A phenylalanine, set in a helix just after a loop histidine, marked the binding site on the target, a thioredoxin family protein from Chitinophagaceae (possibly one domain of it). All structures and outcomes described here came from computation, not experiment.

Target sequence: MRYLLVTLFIGISVLSAKAQQYEVVKDRTGKNLLKGFVTDSILRADTINYKWFGEHQAAYTPPETVVKAFADTKDNVSILIFFGTWCADSHYVIPRFYKILEQVGFDKNRLTVFALDRTKKDNAHFATNMNIAHVPTIIILKDGKELGRVVEYGPSGKFDEELATILKKAM

Starting binder, a 67-residue minibinder: DAKRIMKSILEEKLEAAIKSLEKVFSLAKKLDKNPGDKELQKKNREAIKTFFKDNGRFASIALKYYQ

Backbone model:
Amino acid sequence: MRYLLVTLFIGISVLSAKAQQYEVVKDRTGKNLLKGFVTDSILRADTINYKWFGEHQAAYTPPETVVKAFADTKDNVSILIFFGTWCADSHYVIPRFYKILEQVGFDKNRLTVFALDRTKKDNAHFATNMNIAHVPTIIILKDGKELGRVVEYGPSGKFDEELATILKKAM
Amino acid sequence: DAKRIMKSILEEKLEAAIKSLEKVFSLAKKLDKNPGDKELQKKNREAIKTFFKDNGRFASIALKYYQ
């Protein structure tokens, strides 16, 4: 029974990695957008529809102070992202944010990402219950408690430095 | 031994996260049929908060592997 459970667990993991809980929907102009739970794999794999992902990553070098704040807290926090594949602010912020996470080796199992339609809805009310009014929004959690969030670029316009300031609370 | 106990604990935590997520989606489905129902809104909100509060990184794992 142990080998069956381990084999079933591994098999479920492989199959589930392909069964994501998002849908492709059309906006009023007929343009496709993602709605629901996603990972960066989708954004990286389709370089035609998500060309902006690689372009914005290439244009960004994370500041050392930002990298340090993430590195020092990466094992203490979980992060929620709400974004729109249709949203220019999301195109700027999200690829840059992933580049920070890659540099520090952030555990992707601590990251949860929702793509929203143009009415700021996912398919299970996560955005509504987290009070998401604008995208992108990045929320820092510690032990299930929100330490803070950055909406769009943040008050300073520097979303990465705003996140680093929030992360100091996780120390 | 500690390895066997840790593996069993991890399996239980994942199962708990999946059950918590099932509750979230079940309530979301009910709310979609009755979107103005304030009691369902409250239950759905509490289920989502509990899902993230109780499961840590297993919340993201459950979302990746649900269905």
């Amino acid at each position: 029974m142990r080998y069956l459970l381990v084999t079933l667990f591994i098999g479920i993991s492989v199959l589930s990695a392909k069964a994501q809980q998002y849908e492709v929907v059309k906006d009023r102009t007929g343009k496709n957008l993602l709605k629901g739970f996603v990972t960066d794999s989708i954004l990286r794999a389709d370089t035609i529809n998500y060309k902006w992902f690689g372009e914005h990553q290439a244009a960004y070098t994370p500041p050392e102070t930002v990298v340090k704040a993430f590195a020092d807290t990466k094992d203490n926090v979980s992060i929620l992202i709400f974004f729109g594949t249709w949203c220019a602010d999301s195109h700027y912020v999200i690829p840059r944010f992933y580049k920070i996470l890659e540099q520090v080796g952030f555990d992707k199992n601590r990251l949860t990402v929702f793509a929203l339609d143009r009415t700021k809805k996912d398919n299970a009310h996560f955005a509504t219950n987290m009070n998401i009014a604008h995208v992108p929004t990045i929320i820092i959690l510690k032990d299930g408690k929100e330490l803070g969030r950055v909406v769009e670029y943040g008050p300073s316009g520097k979303f990465d430095e705003e996140l680093a300031t929030i992360l100091k609370k996780a120390m | 031994d500690a390895k066997r106990i840790m593996k069993s604990i991890l399996e239980e935590k994942l199962e708990a996260a999946i059950k918590s997520l099932e509750k979230v989606f079940s309530l979301a489905k009910k709310l979609d049929k009755n979107p103005g129902d304030k009691e369902l809104q409250k239950k759905n909100r509490e289920a989502i908060k509990t899902f993230f509060k109780d499961n840590g990184r297993f919340a993201s794992i459950a979302l990746k592997y649900y269905q």

That phenylalanine, target F126, met V24 from the binder's first helix and I48, F51 and F52 from its second. Farther along, the second helix reached target D107, N109 and F37. Each variant was made from the best design so far, the parent, and compared with it.

K7R+F52Q was computed to be strongly unfavorable, and no reliable pose emerged. Binder K7 had made no steady contact, whereas F52 had rested against target L80, T112, F114 and F126. A polar glutamine in that largely hydrophobic patch was the likelier cause, though it was not tested alone.

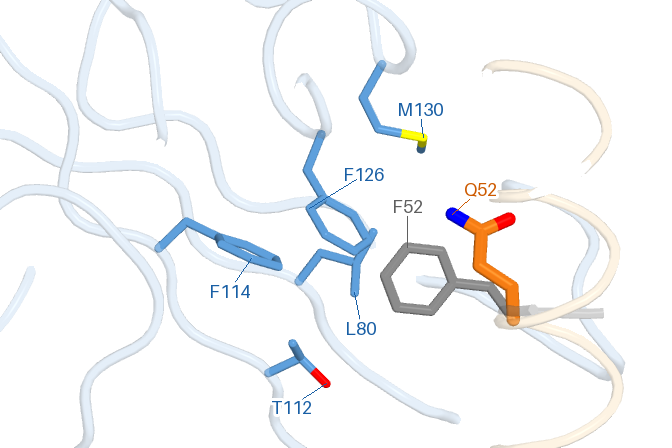
F52Q laid onto the parent's pose near target L80, F114 and F126, with the old side chain gray, the new one orange and target residues blue. These views use one predicted model apiece and draw its polar contacts as dashes; the text follows the consensus of the predictions, so the two can differ.

F25Y+K64R was expected to be a stronger binder and became the parent. The tyrosine kept contact with target A124 but not Q21. The arginine retained the lysine's contacts with target F37 and N109 and added a hydrogen bond to the K108 backbone. Its broad guanidinium group may have helped, but either mutation could have been responsible.

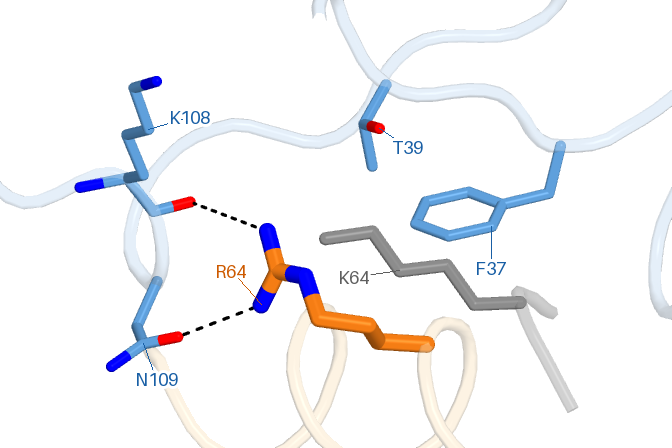
K64R with target F37, K108 and N109.

Q67T left predicted binding about the same, and the parent was kept. The binder's last residue only grazed the target, at Q20 and Q21 before and at K18 and A19 afterward.

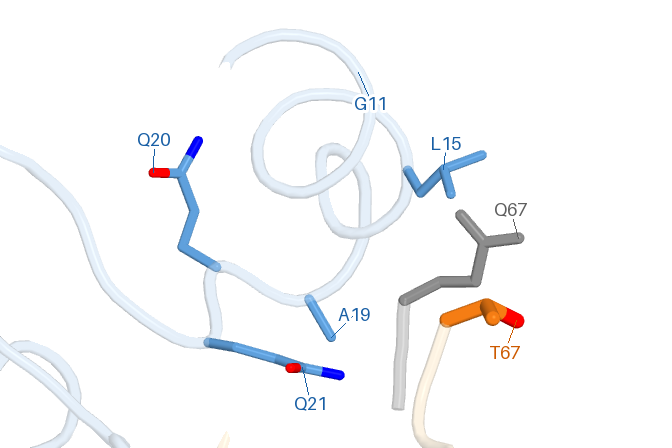
Q67T with target A19, Q20 and Q21.

G56D was computed to be favorable and was carried forward. The glycine had made no steady contact. The aspartate lay against target S78, D143 and G144, hydrogen-bonding to the backbones of the last two and, through its own backbone, to S78. A short carboxylate can accept bonds from a loop's backbone amides, which probably explained the gain despite the acidic D143.

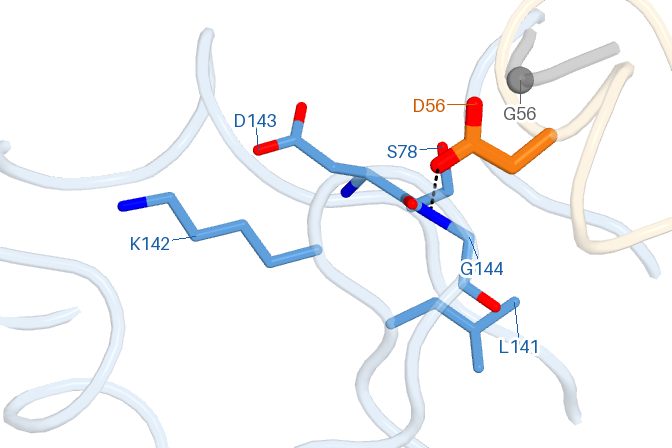
G56D with target S78, D143 and G144, the old binder laid onto the new pose.

With L31V+I61E, predicted binding was stronger, and this variant became the parent. The valine still touched target H125, while the glutamate only brushed N109, which the isoleucine had leaned on. Binder I48 gained target M130, but hydrogen bonds to target N129 and K108 were lost. The contacts did not clearly explain the improvement.

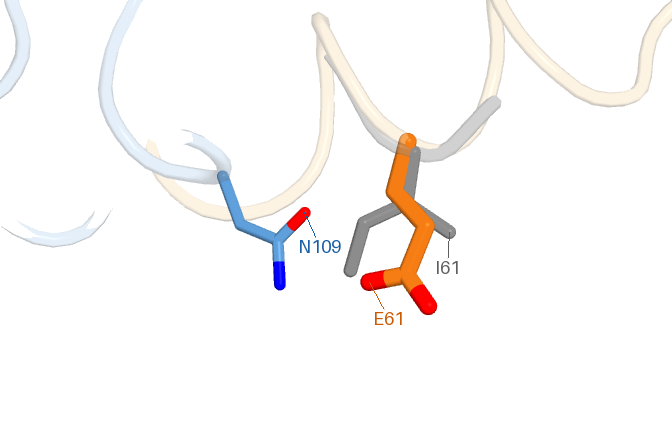
I61E with target N109.

K53Y+D56F was expected to be a much weaker binder. The tyrosine reached target M130, L141 and G144, where the lysine had made only glancing contact. The phenylalanine moved to target T112, giving up the aspartate's hydrogen bonds, and the pose shifted. The new hydrophobic contacts seemingly could not replace that polar anchor.

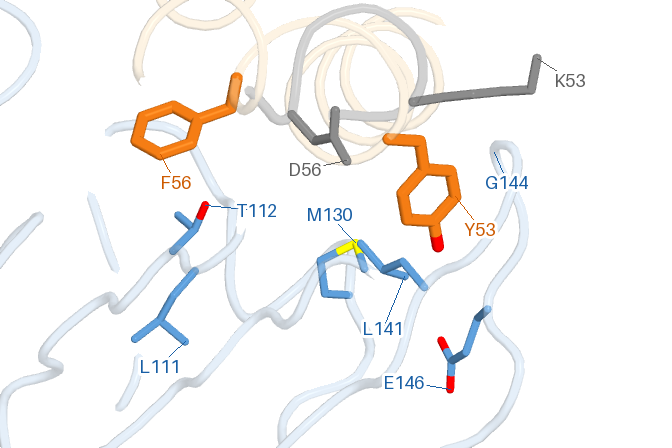
K53Y+D56F with target T112, M130, L141 and G144, the old binder laid onto the new pose.

Y25F+A59T was computed to be unfavorable. Either ring at binder position 25 touched target A124, and the threonine formed a hydrogen bond to T112, which the alanine had only skimmed. However, binder I48 lost target H125 and M130. The missing hydroxyl or a β-branched residue in the helix could have been the cost.

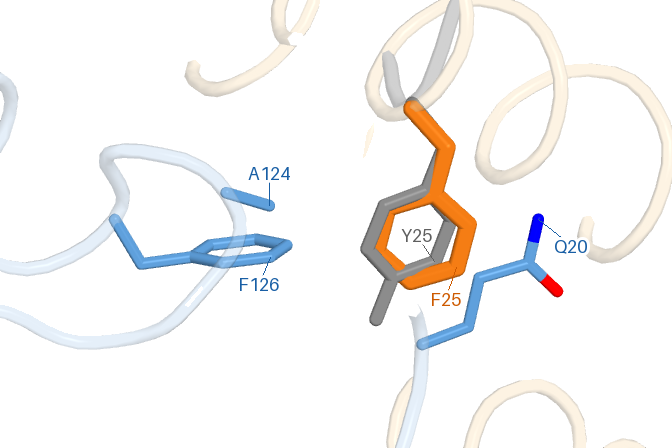
Y25F with target A124 and F126, the old binder laid onto the new pose.

For R45Q+L63V, predicted binding was weaker. The glutamine stayed against target N129, like the arginine. The valine kept target F37 but exchanged F114 for Q21 as the pose shifted. Leucine's longer reach may have suited the aromatic pair better, although the mutations were not separated.

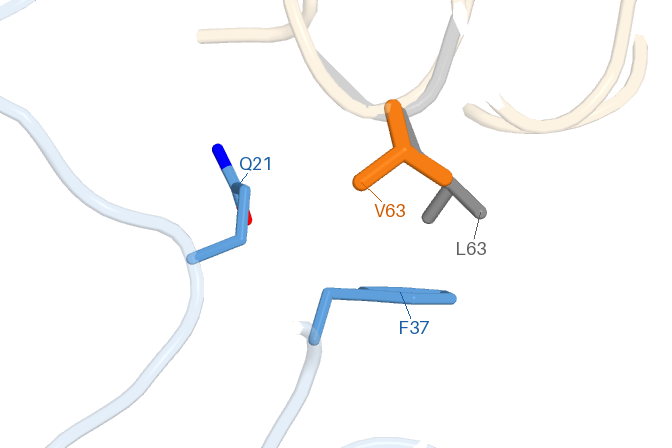
L63V with target Q21 and F37, the old binder laid onto the new pose.

I48A+S60Q made predicted binding far weaker. The isoleucine had spanned target H125, F126, N129 and M130, while the alanine reached only F126. The glutamine touched target F37 and bonded to the K108 and L111 backbones, but lost the serine's hold on N109 and T112. Both lost hydrophobic bulk and crowding at the strand were plausible causes.

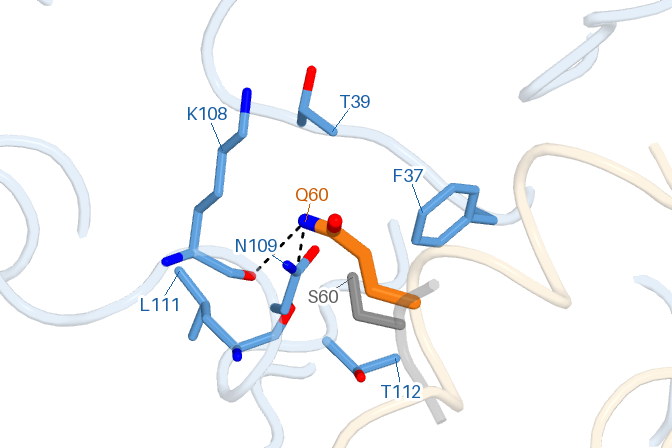
S60Q with target F37, K108, L111 and T112.

E61K was computed to be neutral and was not kept. The lysine made fuller contact with target N109 than the glutamate had. Since reversing the charge made little difference, this binder position appeared tolerant.

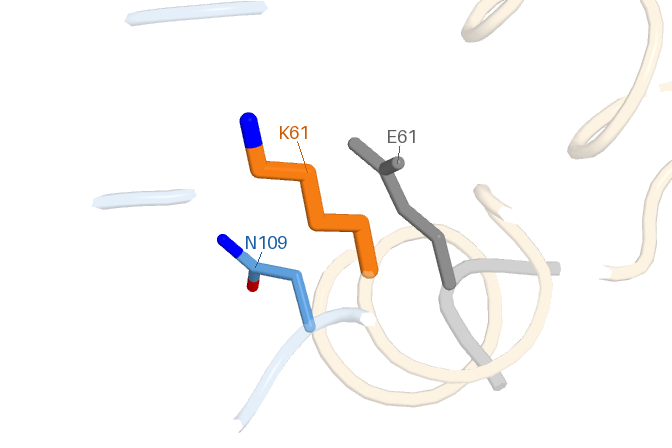
E61K with target N109.

F52W+A59Q was expected to bind far more weakly. The tryptophan kept target L80 and F126 and traded M130 for T112 and F114, while the glutamine reached past the alanine's position to bond to the N109 backbone. The pose shifted, and binder D56 lost target S78. One or both larger side chains may have pushed the helix out of place.

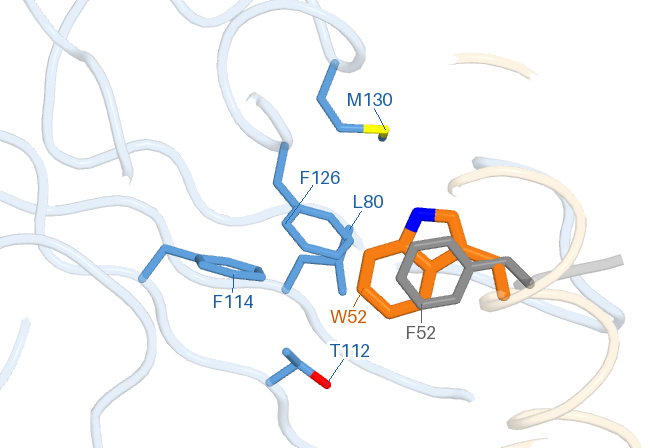
F52W with target L80, F114, F126 and M130, the old binder laid onto the new pose.

D56E was computed to be unfavorable. The glutamate still hydrogen-bonded to target S78, D143 and G144, but binder I48 lost target H125 and M130, and binder S60 lost its backbone bond to target T112. With the charge unchanged, the extra methylene probably disturbed the seating of the helix.

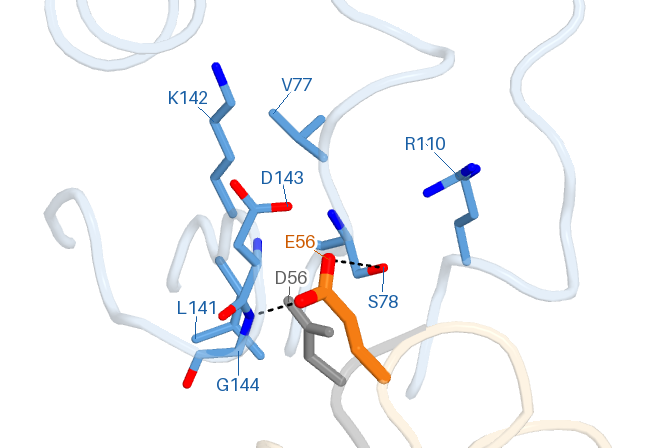
D56E with target S78, L141, D143 and G144.

Y65S did not appreciably change predicted binding, so the parent stayed. Neither side chain made steady contact with the target, and the loss of neighboring contacts with target M130 and T112 carried no evident cost.

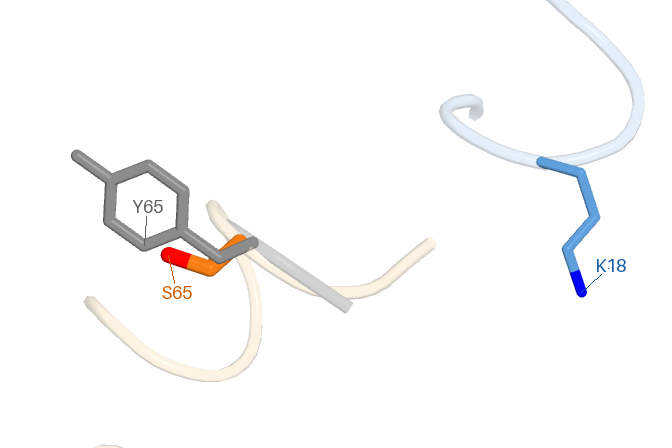
Y65S with target K18.

With L63P+R64V, predicted binding was much weaker. The proline touched target Q21 and F37 but lost F114. The valine gave up the arginine's F37 contact and N109 hydrogen bond, only grazing A19, and the pose shifted. Proline lacks a backbone amide hydrogen, so it may also have distorted the end of the helix.

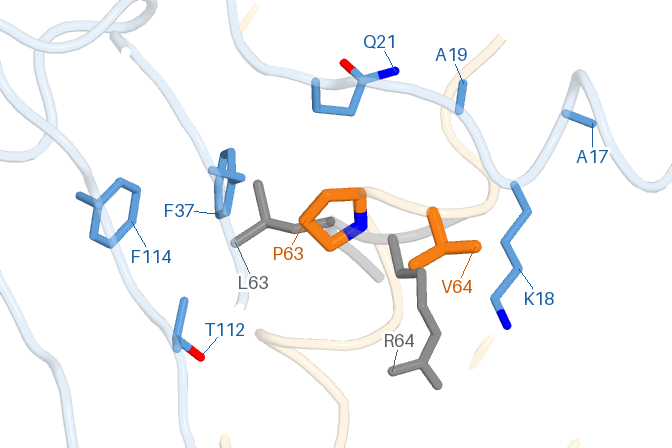
L63P+R64V with target A19, Q21, F37 and F114.

D32L+K53T was computed to be highly unfavorable, and the binder could not be placed with confidence. Leucine could not make the aspartate's hydrogen bond to target H125. The lysine had only skirted target D143 and G144, but threonine suits helices less well, so either mutation might have contributed.

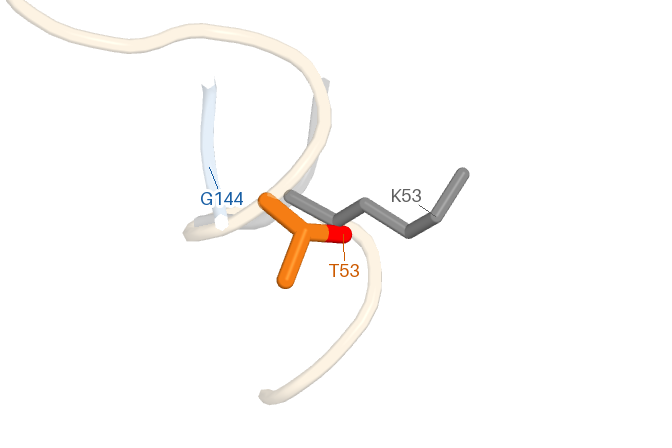
K53T with target G144, the variant laid onto the parent's pose.

K53E+A59G was expected to be a far weaker binder. The glutamate, like the lysine, only brushed target D143 and G144, and the glycine lost the alanine's light touch on T112. Neighboring binder residues lost contacts with target S78, T112 and M130. Repulsion from D143 or a helix loosened by glycine could have explained this.

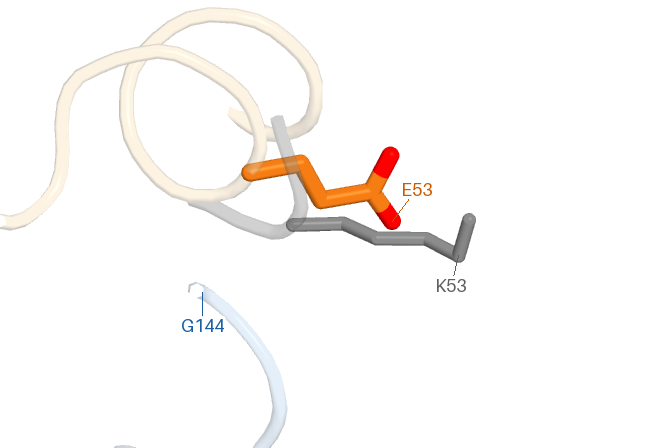
K53E with target G144.

R45K left predicted binding essentially unchanged and was not adopted. Both long, basic side chains rested against target N129, suggesting that the guanidinium group was dispensable here.

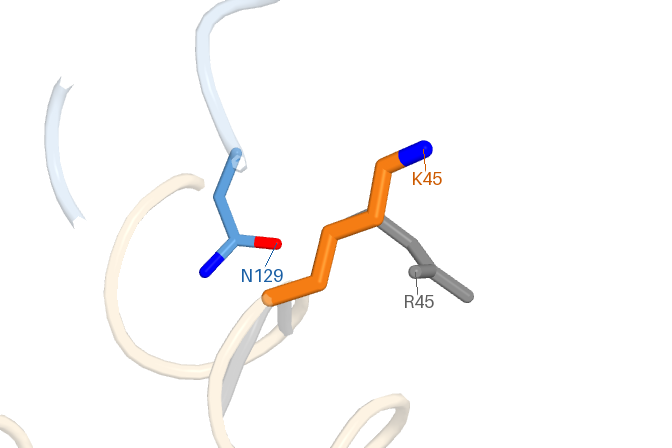
R45K with target N129, the old binder laid onto the new pose.

The best design was the start plus F25Y+L31V+G56D+I61E+K64R. Its interface was modelled with confidence, and its predicted binding was much stronger than the start's.

Final sequence: DAKRIMKSILEEKLEAAIKSLEKVYSLAKKVDKNPGDKELQKKNREAIKTFFKDNDRFASEALRYYQ

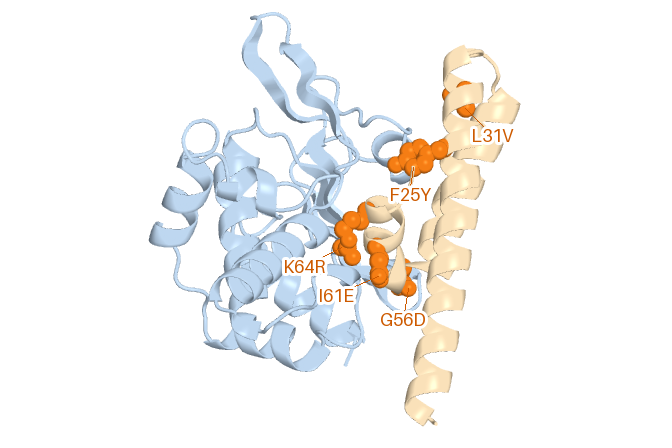
The final complex, with the target pale blue, the binder pale orange and side chains that differ from the start as orange spheres.

Overall, the predictions favored a hydrophobic cluster around target F126, supplied by binder V24, I48, F51 and F52, with L63 against target F37 and F114. The clearest preference was for aspartate at binder position 56, whose short carboxylate met the target's D143–G144 backbone and outperformed glycine and glutamate. The favored design also had polar contacts from binder D32 to target H125, R57 to D107, S60 to L111 and T112, and R64 to N109. Binder positions 61, 65 and 67 tolerated the single mutations tried, and position 45 accepted either arginine or lysine.

The predictions argued against shrinking binder I48 or L63, making F52 polar or larger, removing the polar groups of D32, D56 or R64, replacing K53, A59 or S60, and putting proline or glycine in the second helix. Most of these cautions came from paired mutations and were correspondingly less certain. New contacts were not enough when the existing ones around target F126 and S78 suffered.